Nanobody mutations against a Toprim domain-containing protein

The target was a Toprim domain-containing protein from Candidatus Bathyarchaeota archaeon.

Target sequence: MSLQERLESLMHLLELLAEESDKGLPIIVEGRRDEEALRKLGIRGSVVLSKNFGRSLVDVVDYVQRLGDEAIILVDFDRRGQEWAMNLARNLESAGVTANLQFWREFMHVAGRWVKDVEGIPSFIETLKRKVNRF

Starting nanobody, numbered sequentially like the target: EVQLVESGGGLVQPGGSLRLSCAASGRTSNIFAVGWFRQAPGKGRELVASIGRRINITYYPDSVEGRFTISRDNAKRMVYLQMNSLRAEDTAVYYCAAKSSRSPSDYTVYWGQGTQVTVSS

Modelled complex:
């Protein structure tokens, strides 16, 4: 996958993510800086912080469950984040909430070699833009 | 399919300004990016600005950065190009283009018919 293809895929993934967020699907990220990155990119829907101070896994699941029956998981792309994503997904499913990991897998595939988390996506996009010069 | 119609072109003096508009119609739900291109006589098409449909990502080449601004109004299905401090070398036919896809790895580009911008000294 070329740098041009990565930039195009990232832009398209973000547009699809924004569409699902506008439909009301909450996005679960780890921390406030991940949420800030999503807002900078134009994501406007509900964002849930999974590693907020004083909040347990049970608290996160209970809160998400009250929002609806599906949530998008978009946590860190490293090994620790993968373990957290699986744990969170299992607990959401047990509570009757569909755990959507598709965006997490796609972002990790396209950008995971360069960024460790959602916080890093805006700067990675700026880096790609400097290295490609086409639409 | 997607149809794009440009408007707002015309004759302007150097240092002047113009605002181009791009109206999109048809199956626009899968558009994820829109760009403005220009083509001077005897030259290839050159990207001068692009913007995401929902996301806040813009691009400008060095030749127009600081002078051109792309913007969007998604409710009206409109994309605009504000061109300031125009120069003779900005003379070209300006085209709106839209990238549309249901998949991250495959997309179609739709083109408008173009609008002429002439900057005459």
């Amino acid at each position: 996958m070329s740098l041009q293809e990565r930039l195009e895929s990232l832009m398209h993934l973000l547009e699809l993510l924004a569409e699902e967020s506008d439909k009301g699907l909450p996005i679960i990220v780890e921390g406030r800086r991940d949420e800030e990155a999503l807002r900078k990119l134009g994501i406007r829907g509900s964002v849930v912080l999974s590693k907020n101070f004083g909040r347990s896994l049970v608290d996160v699941v209970d809160y998400v469950q009250r929002l609806g029956d599906e949530a998008i998981i978009l946590v860190d792309f490293d090994r620790r984040g993968q373990e957290w994503a699986m744990n969170l997904a299992r607990n959401l499913e047990s509570a009757g909430v569909t755990a959507n990991l598709q965006f997490w897998r796609e972002f990790m595939h396209v950008a995971g070699r360069w960024v460790k988390d959602v916080e890093g996506i805006p700067s990675f996009i700026e880096t790609l833009k400097r290295k490609v010069n086409r639409f | 399919e997607v149809q794009l119609v440009e408007s707002g072109g015309g004759l302007v003096q150097p240092g002047g300004s113009l605002r181009l508009s791009c109206a999109a119609s048809g199956r626009t739900s899968n558009i994820f990016a829109v760009g403005w291109f220009r083509q001077a006589p005897g030259k290839g098409r050159e990207l001068v600005a692009s913007i995401g449909r929902r996301i806040n990502i813009t691009y400008y080449p060095d030749s127009v950065e600081g002078r051109f601004t792309i913007s969007r109004d998604n409710a009206k299905r409109m994309v605009y190009l504000q061109m300031n401090s125009l120069r003779a070398e900005d003379t070209a036919v300006y085209y709106c283009a839209a990238k549309s896809s249901r998949s991250p790895s495959d997309y179609t580009v739709y083109w408008g018919q173009g609008t002429q911008v002439t900057v005459s000294s």

All structures and effects described here were predicted by computation, and none was tested experimentally.

The first design introduced N56S in CDR2, where the asparagine lay against target L41 and hydrogen-bonded to the backbone of K40 and L41. The N56S variant showed reduced predicted binding, and the starting sequence remained the working design. The variant could not be placed reliably on the target, so the reason is uncertain, but serine may be too short to reach the K40 backbone.

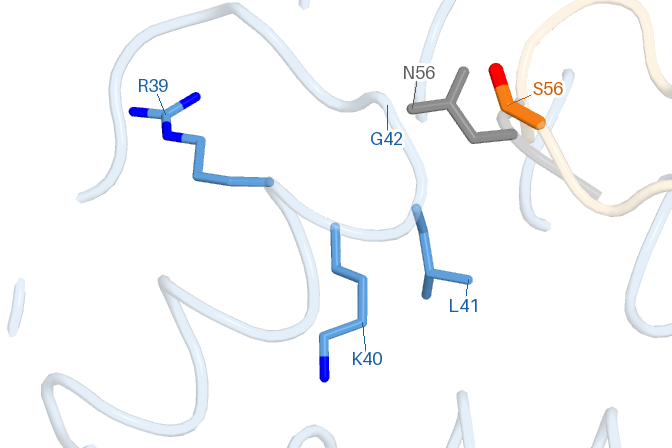
N56S laid onto the earlier pose near target K40 and L41, with the old side chain gray, the new one orange and target residues blue. In every panel, a dashed line is a polar contact in that particular model; the text follows the consensus of the predictions, so the two can differ.

G52Y replaced a CDR2 glycine that only grazed target E15. All told, the variant was predicted to bind far more strongly, and it became the working design. The tyrosine rested against target M11 and E15, and binder R54 gained a salt bridge with E15. The ring probably filled space beside the target helix that glycine had left empty.

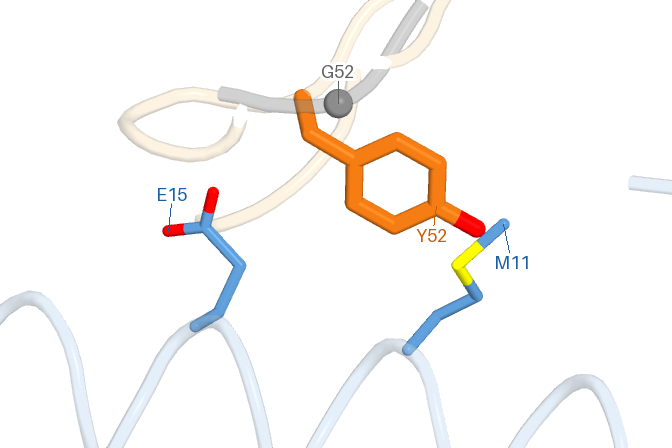
G52Y with target M11 and E15.

S101Y changed a CDR3 serine in marginal contact with target H12. The working design was predicted to remain by far the better binder. Y101 lay against H12 and hydrogen-bonded to it, but binder F32 and S103 lost their interactions with that histidine, and P104 left target L16. The large ring apparently displaced its neighbors.

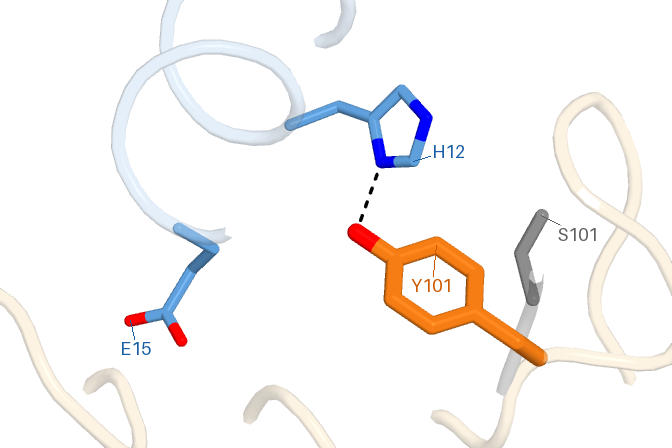
S101Y with target H12 and E15.

F32E/V34Q/R53N/I55S spanned CDR1 and CDR2. F32 had contacted target H12 and E15, and V34 had brushed F135. R53 and I55 had bonded to E15 through their backbones, with I55 also covering M11, L14 and E15. The variant showed greatly reduced predicted binding and was discarded. E32 hydrogen-bonded to H12, Q34 remained peripheral and N53 lost the bond to E15. S55 hydrogen-bonded to E15 but gave up M11 and L14. Lost hydrophobic contact and an acid beside E15 were plausible costs, although no mutation was isolated.

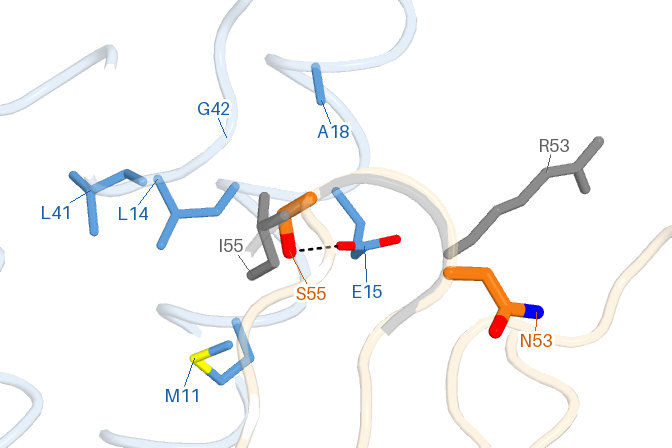
I55S and R53N with target M11, L14, E15 and A18.

K99R altered a CDR3 lysine that lay against the target's last residue, F135, and hydrogen-bonded to its backbone. All told, the variant was predicted to bind far more weakly and was dropped. Arginine kept both interactions and formed a salt bridge with target E8, while binder Y107 lost its hydrogen bond to E8 and P104 its bond to H12. The bulkier group may have disturbed the loop despite preserving the charge.

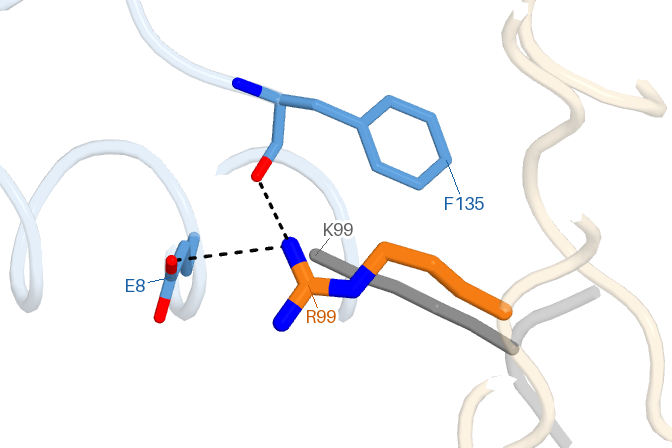
K99R with target E8 and F135.

F32L exchanged the CDR1 ring that rested on target H12 and E15 for a branched side chain. The working design stayed ahead as the better predicted binder. Leucine reached H12 but no longer E15, and several CDR3 contacts rearranged. A flat ring seemed better able to span the two residues.

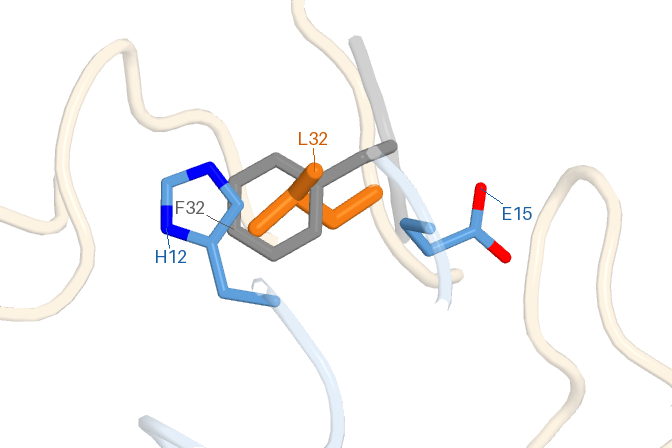
F32L with target H12 and E15.

S101G removed the CDR3 side chain that skimmed target H12. The variant showed essentially unchanged predicted binding, and serine was retained. G101 hydrogen-bonded to H12 through its backbone. Together with S101Y, this suggested that small size mattered more here than the serine hydroxyl.

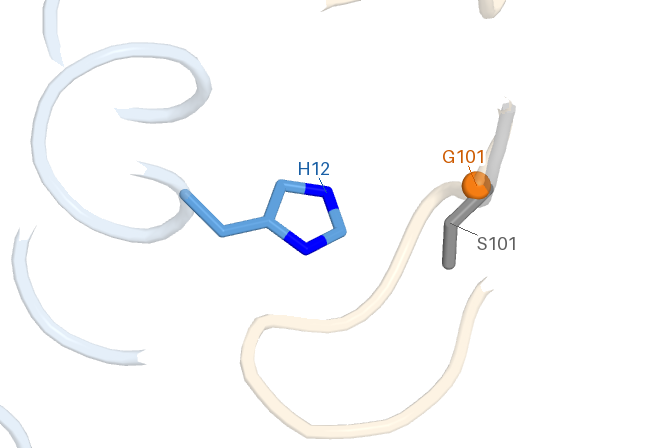
S101G with target H12.

A33G removed a CDR1 methyl group that contacted target F135. All told, the variant was predicted to bind more strongly, and it was carried forward. Glycine made little contact with F135. Binder S101 and Y107 engaged target H12, while S103 and P104 lost their bonds to it. These exchanges did not clearly explain the gain, though extra room or flexibility near F135 may have helped.

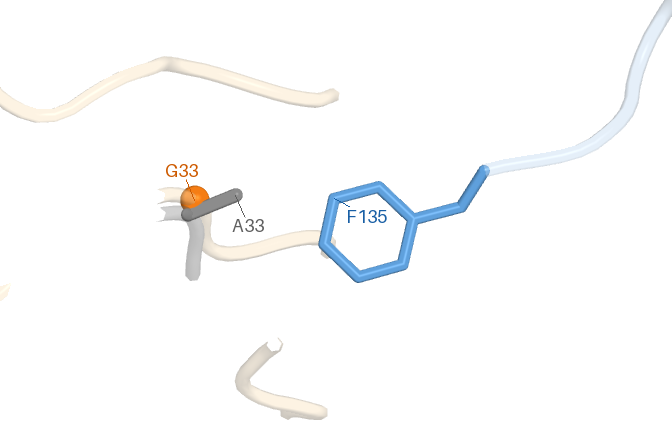
A33G with target F135.

P104L/S105T/D106G/V109E remodeled CDR3. P104, S105 and D106 had only brushed target H12, with P104 also near L16, and V109 had no stable contact. The variant was predicted to outperform the working design by a wide margin and replaced it. L104 nestled among target L13, Q102, F103 and E106, T105 met E106, and G106 stayed peripheral. E109 formed a salt bridge with target R134, although it also lay near the like-charged E8. Framework R45 and L47 gained backbone hydrogen bonds to target N133. The broader interface probably accounted for the gain, which could not be assigned to any one mutation.

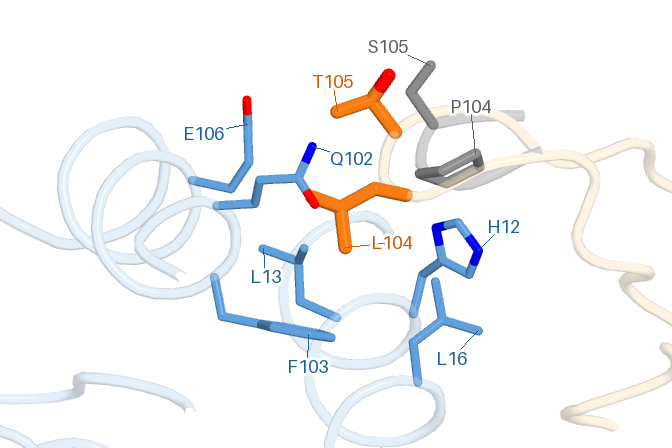
P104L and S105T with target L13, Q102, F103 and E106.

Y52M replaced the CDR2 tyrosine, which by then contacted target F135 as well as M11 and E15. The variant showed sharply reduced predicted binding and was set aside. Methionine kept M11 and E15 but missed F135, and the framework bonds to target N133 disappeared. The broad, rigid ring likely bridged the helix and the C-terminal tail in a way that a flexible chain could not.

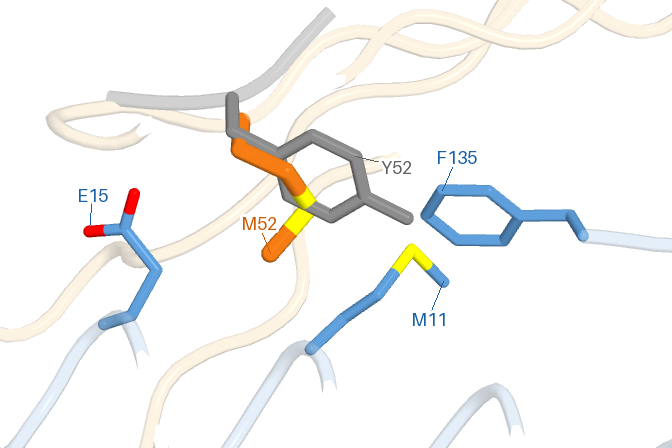
Y52M with target M11, E15 and F135.

G33L added bulk to CDR1 where glycine made only glancing contact with target F135. All told, the variant was predicted to bind much more weakly, so glycine stayed. Leucine pressed against F135, but binder R45 and L47 lost their hold on target N133. Glycine thus outperformed both alanine and leucine, suggesting that side chains here crowded the target's tail.

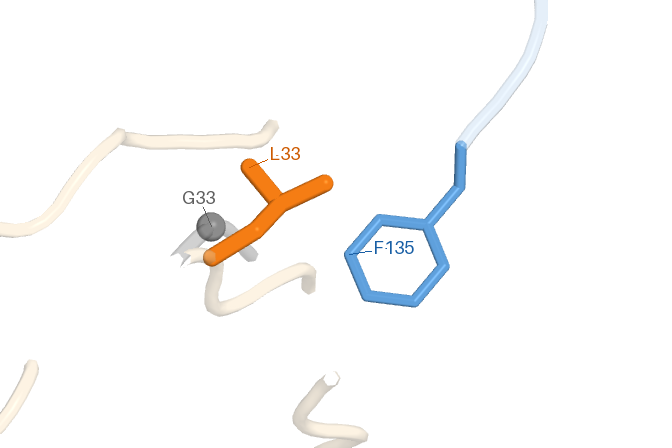
G33L with target F135.

F32D/Y52V/Y59R/K99E involved all three CDRs. F32 had contacted target H12 and E15, Y52 had spanned M11, E15 and F135, and Y59 had rested on K129. K99 had held F135 and formed a salt bridge with E8, while lying near the like-charged R134. The working design remained much the better predicted binder. No reliable arrangement of the complex emerged, and the individual effects were unresolved. Removing aromatic rings and placing like charges near target E15, K129 and E8 could each have contributed.

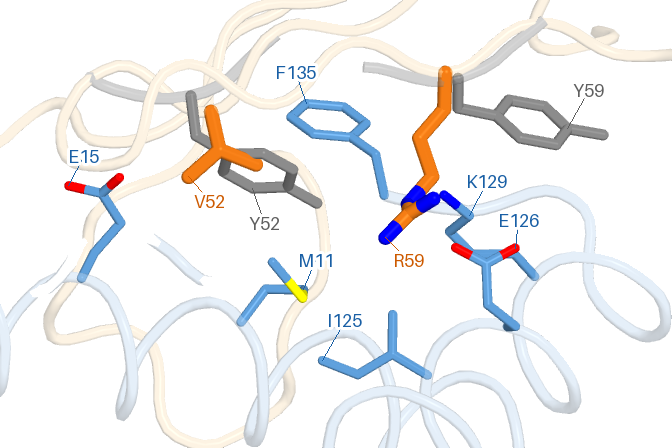
Y52V and Y59R laid onto the earlier pose near target M11, E15, K129 and F135.

Y107F deleted the hydroxyl of a CDR3 tyrosine that lay against target H12. The variant showed much lower predicted binding and was not kept. F107 made no lasting contact, the nanobody shifted, and framework interactions with target N133 and F135 were lost. The hydroxyl may have helped position the loop, but its role was unclear because Y107 had no hydrogen bond to the target in the working design.

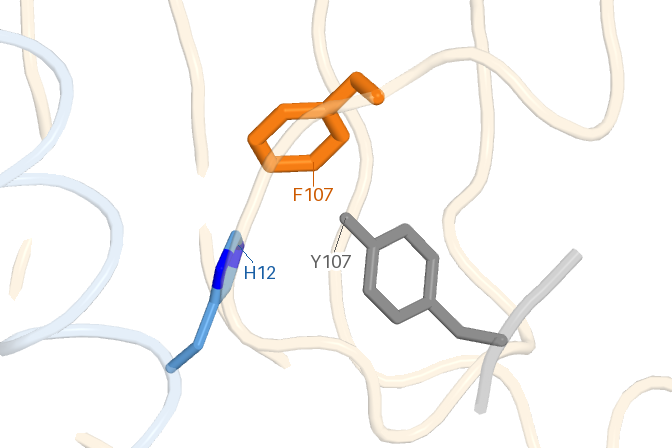
Y107F with target H12, showing the old binder laid onto the new pose.

F32Y added a hydroxyl to the CDR1 ring contacting target H12 and E15. All told, the variant was predicted to bind about as well, and phenylalanine was retained. Tyrosine preserved both contacts, and binder Y107 gained one with target E8. Alongside F32L, this pointed to the aromatic ring as the useful feature.

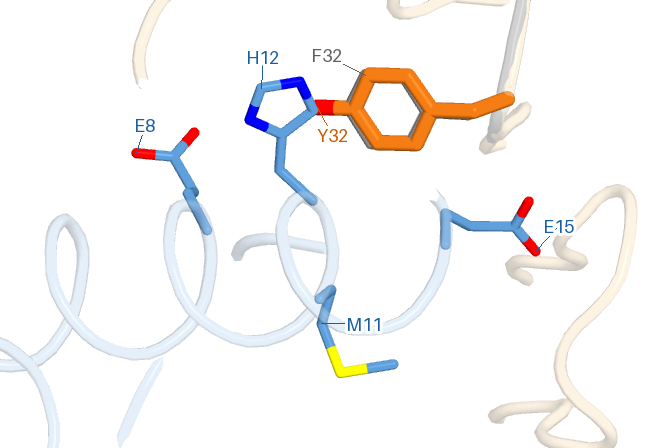
F32Y with target H12 and E15.

G106F placed a ring at a CDR3 position that had scarcely reached target H12. The working design held its place as the better predicted binder. Phenylalanine added no substantial contact. Target N133 exchanged its bonds with binder R45 and L47 for bonds with Y59, Y60 and D62, and binder F37 lost target F135. Glycine may have allowed a loop shape that kept the framework seated.

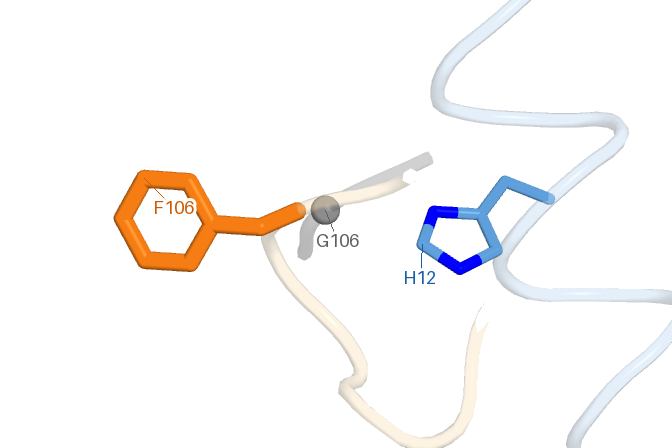
G106F with target H12.

G35F/N56F/L104V/T105L again touched all three CDRs. G35 had grazed target F135, and N56 had formed a backbone bond with L41. L104 had contacted target L13, Q102, F103 and E106, and T105 had met E106. The variant showed a large drop in predicted binding and was discarded. F35 found no steady partner, while F56 kept the backbone bond and lay against target L41 and G42. V104 retained only F103, and L105 spread over Q102, F103 and E106. The nanobody shifted and lost framework contacts with N133 and F135. Crowding at position 35 or a shorter residue at 104 may have contributed, but neither was tested alone.

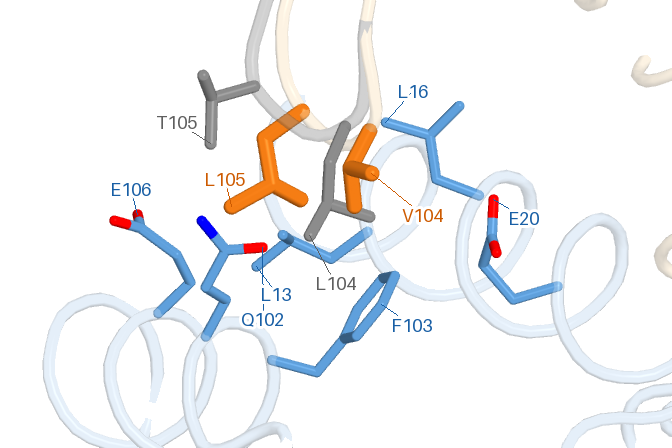
L104V and T105L with target L13, Q102, F103 and E106, showing the old binder laid onto the new pose.

L104M changed the CDR3 leucine seated among target L13, Q102, F103 and E106. All told, the variant was predicted to bind with similar strength, and leucine was kept. Methionine lost L13, preserved the other contacts and gained a backbone hydrogen bond to target H12. The patch appeared to accept either hydrophobic side chain.

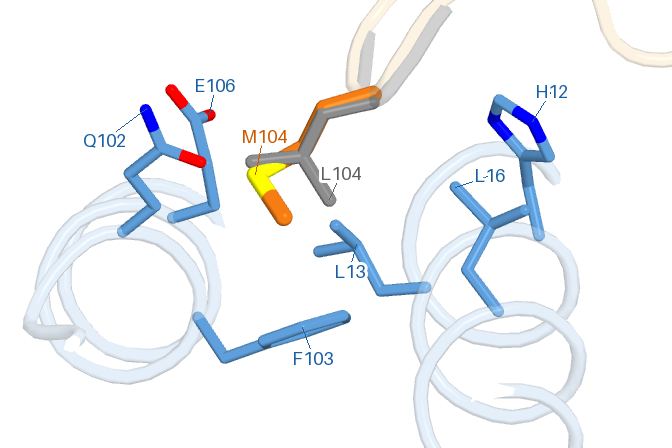
L104M with target L13, Q102, F103 and E106.

The best design overall was A33G/G52Y/P104L/S105T/D106G/V109E. It had a confidently modeled interface and was predicted to bind far more strongly than the starting nanobody.

Final sequence: EVQLVESGGGLVQPGGSLRLSCAASGRTSNIFGVGWFRQAPGKGRELVASIYRRINITYYPDSVEGRFTISRDNAKRMVYLQMNSLRAEDTAVYYCAAKSSRSLTGYTEYWGQGTQVTVSS

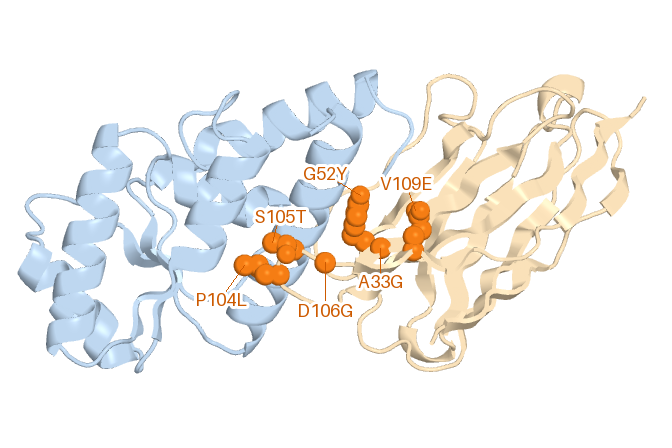
The final complex, with the target pale blue, the binder pale orange and side chains that differ from the start as orange spheres.

The predictions favored a binder that held both the target helix from E8 to D22 and the tail from N133 to F135. They preferred tyrosine at binder position 52 to bridge these regions, an aromatic ring at 32 over target H12 and E15, tyrosine at 107, lysine at 99 beside target E8 and F135, and asparagine over serine at 56. Leucine or methionine at 104 suited the patch around target F103. In the best model, binder I55 and I57 covered the hydrophobic surface around target M11 and L41, R54 paired with target E15, E19 and D22, and E109 paired with target R134, although none of these was varied alone.

Glycine was favored at binder positions 33 and 106, and serine or glycine at 101. The predictions argued against bulk at these sites, against arginine at 99, and against removing the rings at 32 and 52 or the hydroxyl at 107. A new local contact often accompanied weaker predicted binding when neighbors lost their grip on target H12 or the framework slipped on the target's tail.